Nanobody variants against an aromatic ring hydroxylase

The binder covers a patch of the hydroxylase where loops rich in phenylalanine and proline lie beside a short stretch of helix and a strand bearing acidic side chains. All structures and binding outcomes here come from computation, not measurement.

Target: MITTKEDLIPLFKQVEDPELHIDVWTLGLIYEYDIDQEKNVKVKMTFTTPFCPYGPELVDRIKDKIADAGGKTLDIEVTFDPPWQPSEELREMMGM

Starting nanobody: EVQLAESGGGLVEPGGSLRLSCAASGRIPSNIIMGWGRQAPGKQRELVATIWPHNLTAYVDSVKGRFTISRDNAKNTVYLQMNSLKPEDTAVYYCNAFFYPGPDTYEESWGQGTQVTVSS

This is the structural model for those sequences.
């Protein structure tokens, strides 16, 4: 059951990028997220590459997790701005 | 291989509209990802918009709300509807396509480009 924006974070952590096998929250793919009183959810996100072949699948997985947790609607915006860059911690973990 | 042919560029006044078209031909995979890039004089090429199978779209922030990418699968054609054009949109616009035939490979095609000039 989700009621606050903090309740969305565990849901994002359940969705992994199929190439990297790291969840979309840890990868830093979620730029903005919010939930209103009617449980309408908005998400602004990106992909690790602008031509990610798994883009629609990632979005669908996020939609499914939010719906299963009681979200009423989901508006997902995908953007290239800023272009994704891994965090310093992630760079070190991946040997980048 | 996929071949791409752009059309619809031209000269337009600020605030005006243009619709670019990109016809794809050849062996067109069902999982093809298509889009538009642009290159202004003296600048690097930048991505503008991408459309995935099942019509997921993404845009660069500078065109969001003004440009709309769409496609007609029956015609293998991708469109870029450009509204509220600004002089900063002046560039050569290139259609592009990406396809991943295997886990370690991808194929990339770019068109020859179509000029868009926004000037009074």
């Amino acid at each position: 059951m989700i009621t606050t924006k903090e309740d969305l974070i565990p849901l994002f952590k359940q969705v992994e990028d199929p190439e990297l096998h790291i969840d979309v929250w840890t990868l830093g793919l979620i730029y903005e997220y919010d939930i209103d009183q009617e449980k309408n959810v908005k998400v602004k996100m990106t992909f690790t590459t602008p031509f990610c072949p798994y883009g629609p699948e990632l979005v669908d997985r996020i939609k499914d997790k939010i719906a299963d947790a009681g979200g009423k609607t989901l508006d997902i915006e995908v953007t290239f701005d800023p272009p994704w860059q891994p965090s310093e911690e992630l760079r070190e973990m991946m040997g980048m | 291989e996929v071949q791409l042919a752009e059309s619809g560029g031209g000269l337009v006044e600020p605030g005006g509209s243009l619709r670019l078209s990109c016809a794809a031909s050849g062996r067109i995979p069902s999982n093809i990802i298509m889009g538009w890039g642009r290159q202004a004089p003296g600048k690097q090429r930048e991505l503008v918009a991408t459309i995935w199978p099942h019509n997921l779209t993404a845009y660069v922030d500078s065109v969001k709300g003004r440009f709309t990418i769409s496609r007609d699968n029956a015609k293998n054609t991708v469109y870029l509807q450009m509204n509220s054009l600004k002089p900063e949109d002046t560039a050569v616009y290139y259609c592009n396509a990406f396809f991943y035939p295997g886990p370690d490979t991808y194929e990339e095609s770019w068109g020859q480009g179509t000029q868009v000039t926004v000037s009074s």

Numbering runs sequentially along each chain, not by an antibody scheme. Swaps are always in the binder and are made on the working design, the best so far.

1. With T to I at position 50, W to T at 52, L to V at 56 and Y to I at 100, the binder is predicted to bind far less tightly. No reliable pose emerges. In CDR2, T50 lay against target F80, W52 against target F47, F51 and P56, and L56 against target F47 and the helix. CDR3's Y100 met target P53. Shrinking three of these plausibly strips away hydrophobic contact.

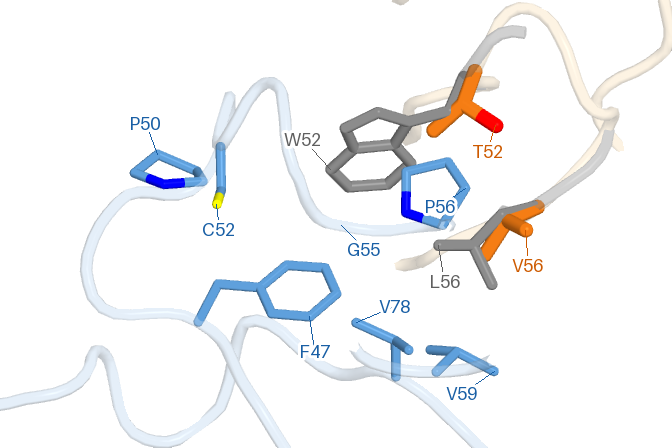
W to T at 52 and L to V at 56, overlaid on the earlier pose near target F47, P50 and P56, with old side chains gray, new ones orange and target residues blue. The close-ups each come from a single predicted structure, whose polar contacts are dashed; the text goes by what most predictions agree on, which may be fewer bonds.

2. One would expect the variant with T to K at position 50 and L to W at 56 to bind much more weakly than the working design. Its placement is uncertain. Lysine would bring a charge beside target F80, and tryptophan may be too large for leucine's place against the target helix.

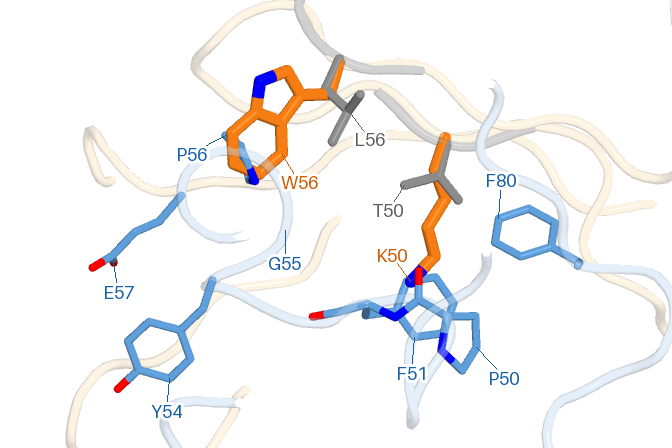
L to W at 56 and T to K at 50, overlaid on the earlier pose near target F51, P56 and F80.

3. The variant with H to N at position 54, F to V at 98 and D to H at 104 is predicted to enhance affinity, and becomes the working design. N54 rests on target P56, where histidine made no lasting contact. V98 keeps phenylalanine's contact with target F51, and position 104 stays off the target. The added CDR2 contact may help, but no swap is isolated.

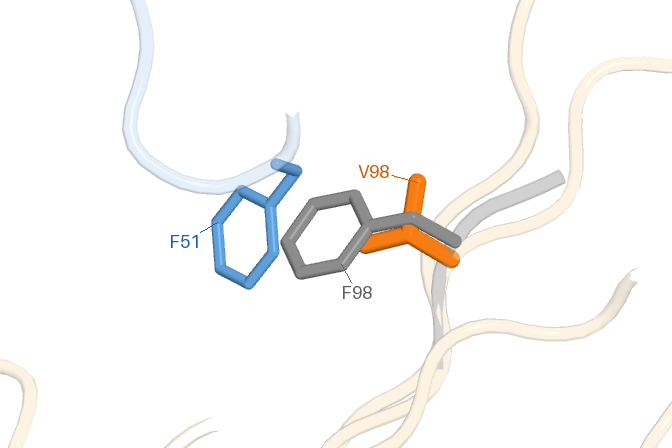
F to V at 98, beside target F51.

4. If A to D at position 58 and E to I at 108 are tested together, they should come out far behind the working design. The model cannot settle on a pose. A58 sat against target V78 and F80, a greasy spot likely to penalize a carboxylate. CDR3's E108 only grazed target F51.

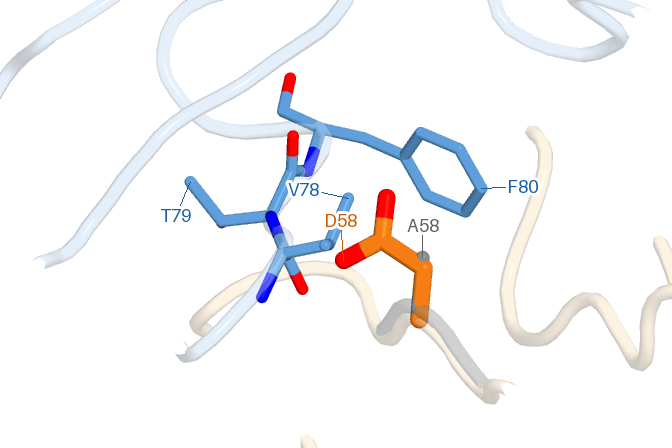
A to D at 58, overlaid on the earlier pose near target V78, T79 and F80.

5. On this prediction, W to V at position 52 with Y to V at 59 would make binding much weaker. No dependable complex results. Valine can neither span W52's hydrophobic patch nor replace its hydrogen bond to the backbone of target C52. Y59 bonded to target F80 backbone to backbone, which valine could in principle also do, so position 52 is the likelier cause.

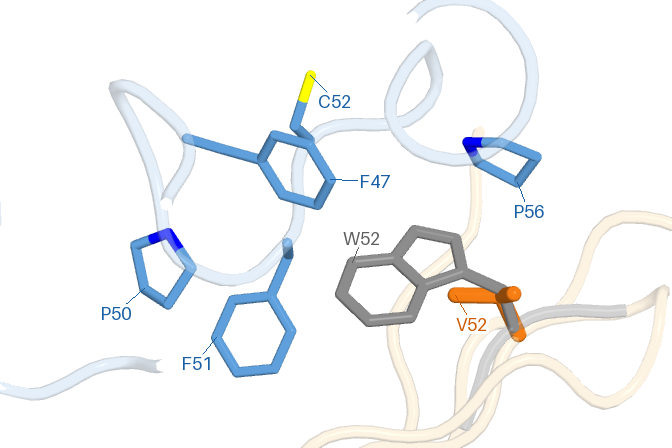
W to V at 52, overlaid on the earlier pose near target F47, F51, C52 and P56.

6. With I to N at position 33, T to I at 50 and E to K at 108, modelled binding is far looser. The pose is unresolved. CDR1's I33 leaned on target F51, whose ring probably suits a polar amide less well. T50 and E108 only brushed the target, so their shares are unclear.

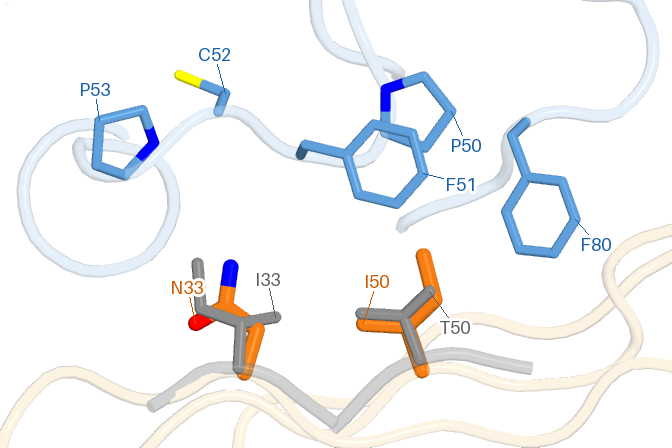
T to I at 50 and I to N at 33, near target P50, F51 and F80.

7. One would expect I to L at position 33 with Y to F at 100 to weaken binding greatly. L33 still meets target F51 and F100 still meets target P53, but tyrosine's hydrogen bond to the backbone of target F51 is gone. That loss or leucine's different branching could matter, though the contacts hardly explain so large a drop.

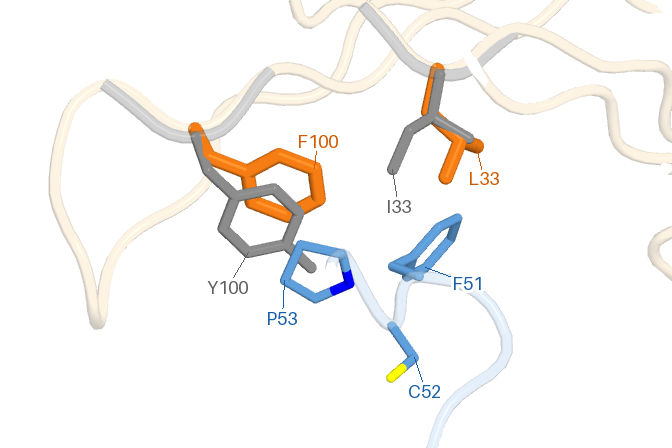
Y to F at 100 and I to L at 33, near target F51, C52 and P53.

8. The variant with A to F at position 58 and E to W at 108 is predicted to reduce affinity sharply. It has no trustworthy pose. Phenylalanine suits the chemistry of target V78 and F80 but probably cannot fit where a methyl group did. Tryptophan also adds bulk at the interface's edge.

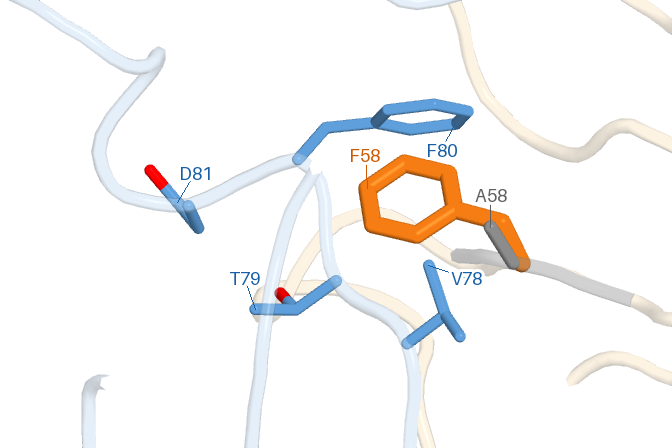
A to F at 58, overlaid on the earlier pose near target V78 and F80.

9. If tested, N to S at position 31 with N to G at 55 should finish ahead, and the pair is carried forward. Neither position holds a contact before or after, so contacts do not explain the gain. Glycine might ease the CDR2 turn.

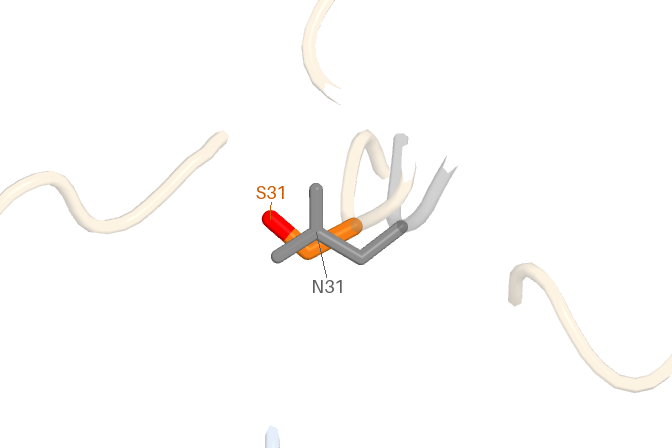
N to S at 31, with no target residue close enough to draw.

10. On this prediction, M to L at position 34 and G to D at 102 would leave binding about the same. These CDR1 and CDR3 positions make no lasting target contact in either form. The working design is unchanged.

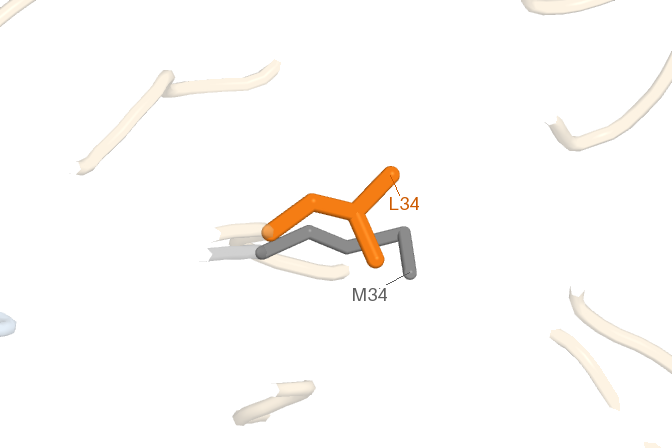
M to L at 34, with no target residue close enough to draw.

11. With T to V at position 105 and E to D at 107, the binder appears, in the model, to bind about as tightly. Both CDR3 swaps are modest in size and stay clear of the target. Neither is kept.

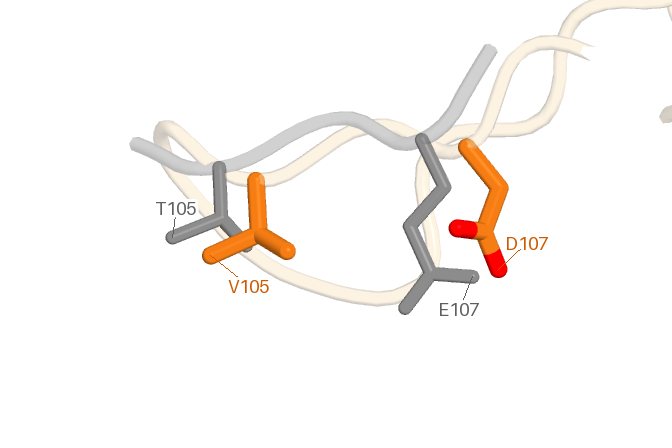
T to V at 105 and E to D at 107, with no target residue close enough to draw.

12. One would expect N to V at position 96 with Y to S at 100 to bind about as tightly as the working design, which stays in place. V96 meets target F51 as asparagine did, while S100 gives up both the hydrogen bond and the contact with target P53. Unless valine compensates, Y100 is dispensable, which shifts suspicion in variant 7 toward L33.

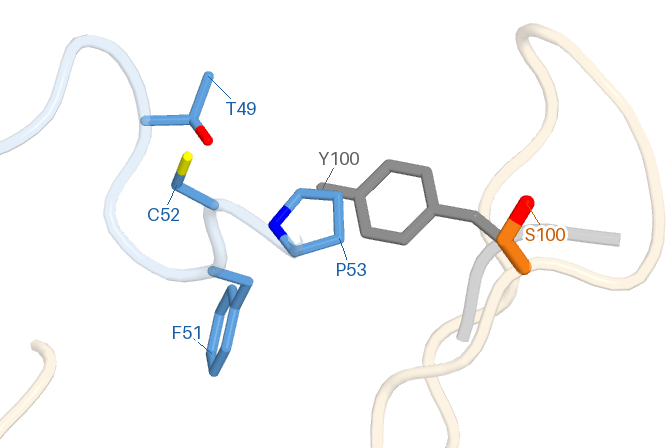
Y to S at 100, near target F51, C52 and P53.

13. The variant with T to S at position 50, N to G at 54, V to F at 98 and E to R at 108 is predicted to lower affinity steeply. No convincing pose is found. Serine lacks a methyl to offer target F51 and F80, glycine has no side chain for target P56, and F98 and R108 add bulk near target F51. Any of these could contribute.

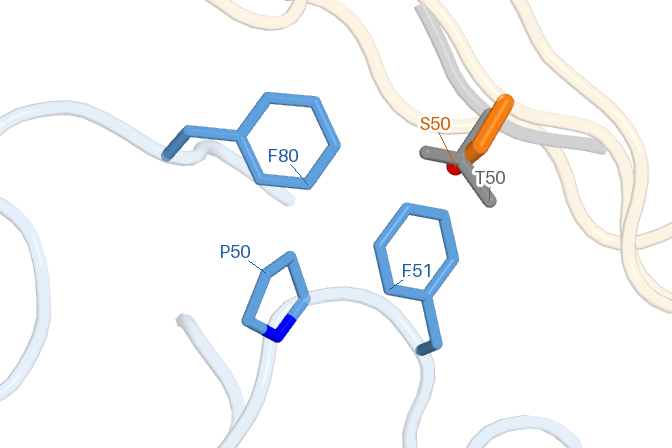
T to S at 50, overlaid on the earlier pose near target P50, F51 and F80.

14. If tested, T to W at position 50 with N to I at 54 should fall far behind. The binder's placement is again doubtful. Tryptophan probably overfills threonine's space by target F51 and F80, while isoleucine, replacing the amide on target P56, may strain the CDR2 turn.

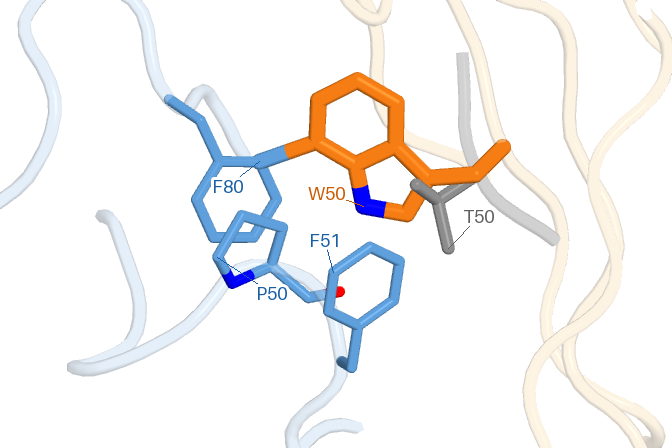
T to W at 50, near target P50, F51 and F80.

15. On this prediction, I to V at position 28, T to S at 57, Y to R at 59 and Y to E at 106 would strengthen binding, and all four enter the working design. Y59 had come to touch the target only lightly. R59 forms a salt bridge with target E77, a hydrogen bond to target T79 and a backbone pairing with target F80, and binder V60 now reaches target D81. Position 57 still skims target V78, while 28 and 106 stay away. Arginine against the acidic strand is the likeliest explanation, though it is not tested alone.

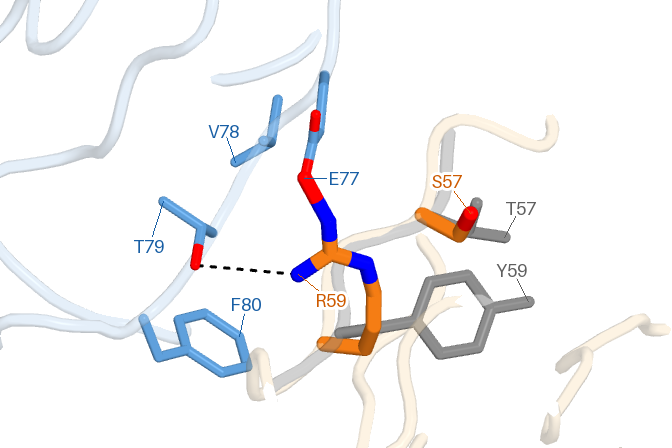
Y to R at 59 and T to S at 57, near target E77, V78, T79 and F80.

16. With I to L at position 33, T to I at 50 and W to Y at 52, predicted binding is far weaker. L33 keeps target F51, and I50 adds target P50 to threonine's contacts. Y52 gains a hydrogen bond to the backbone of target P50 but loses target F51. Binder R59 also lets go of target E77 and T79, suggesting that repacking here disturbs the strand contacts.

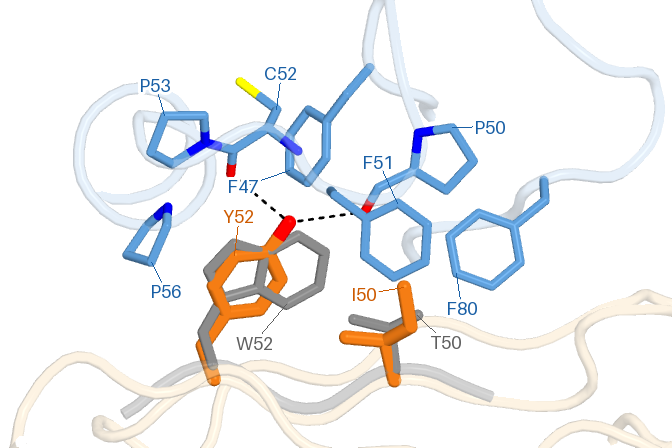
W to Y at 52 and T to I at 50, near target F47, P50, F51 and F80.

17. One would expect I to V at position 33 with L to D at 56 to bind much more weakly. No clear pose survives. Aspartate would put a charge against target F47, G55, P56 and V59, a nonpolar surface that suits leucine, and valine offers target F51 one carbon less.

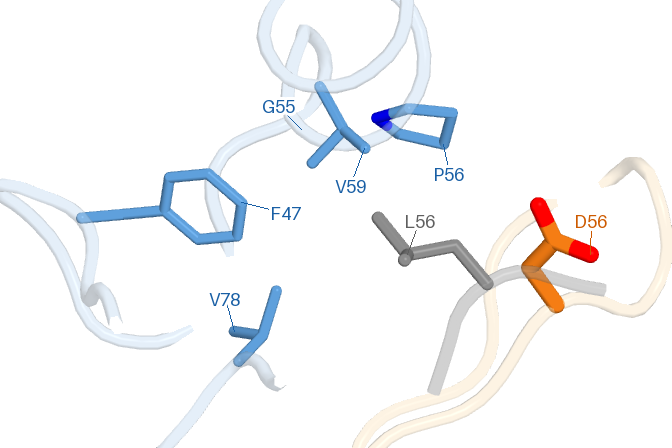
L to D at 56, near target F47, G55, P56 and V59.

18. The variant with T to Y at position 50, A to F at 58 and R to Q at 59 is predicted to cut affinity heavily. Its pose cannot be trusted. Two rings replace small side chains flanking target F80, probably crowding it, and neutral glutamine cannot form arginine's salt bridge with target E77.

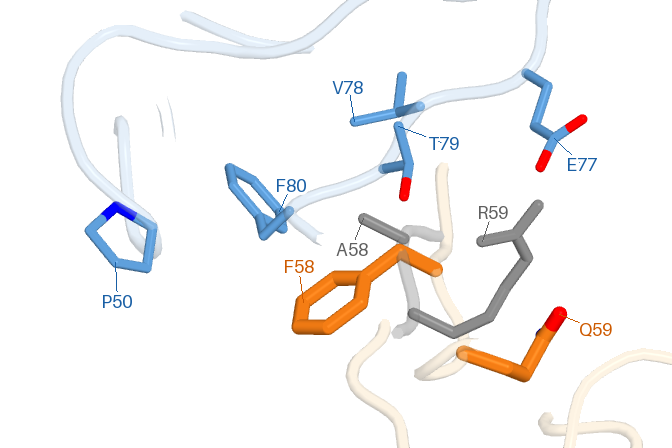
A to F at 58 and R to Q at 59, overlaid or drawn near target E77, V78 and F80.

The best design is variant 15, which also carries the swaps from variants 3 and 9. It is predicted to bind far better than the start, with a confidently modelled interface.

Final nanobody: EVQLAESGGGLVEPGGSLRLSCAASGRVPSSIIMGWGRQAPGKQRELVATIWPNGLSARVDSVKGRFTISRDNAKNTVYLQMNSLKPEDTAVYYCNAVFYPGPHTEEESWGQGTQVTVSS

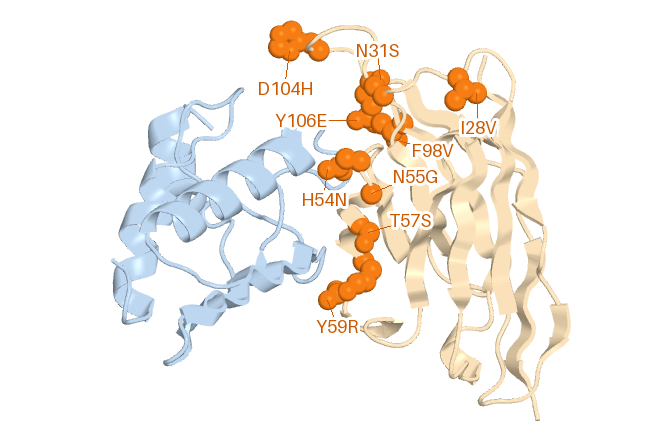
The final complex, with the target pale blue, the binder pale orange and side chains that differ from the start as orange spheres.

The predictions favor a binder that covers the target's nonpolar loops and helix with closely fitted side chains: tryptophan at 52, leucine at 56, isoleucine at 33 and small residues, threonine and alanine, at 50 and 58. Binder L47 and V98 add contact with target F51, and N54 with target P56. Along the target's strands they favor charge pairing, with binder R59 and K64 on target E77 and binder D61 on target K44, although L47, D61 and K64 are never varied.

They disfavor charge or bulk at 50, 56 and 58, a smaller side chain at 52, and even conservative swaps at 33 or 50. Every variant altering binder E108 also fares badly, though always alongside a more central swap. Positions 34, 102, 105 and 107 appear tolerant. Because swaps always come in groups, each single-position preference remains an inference.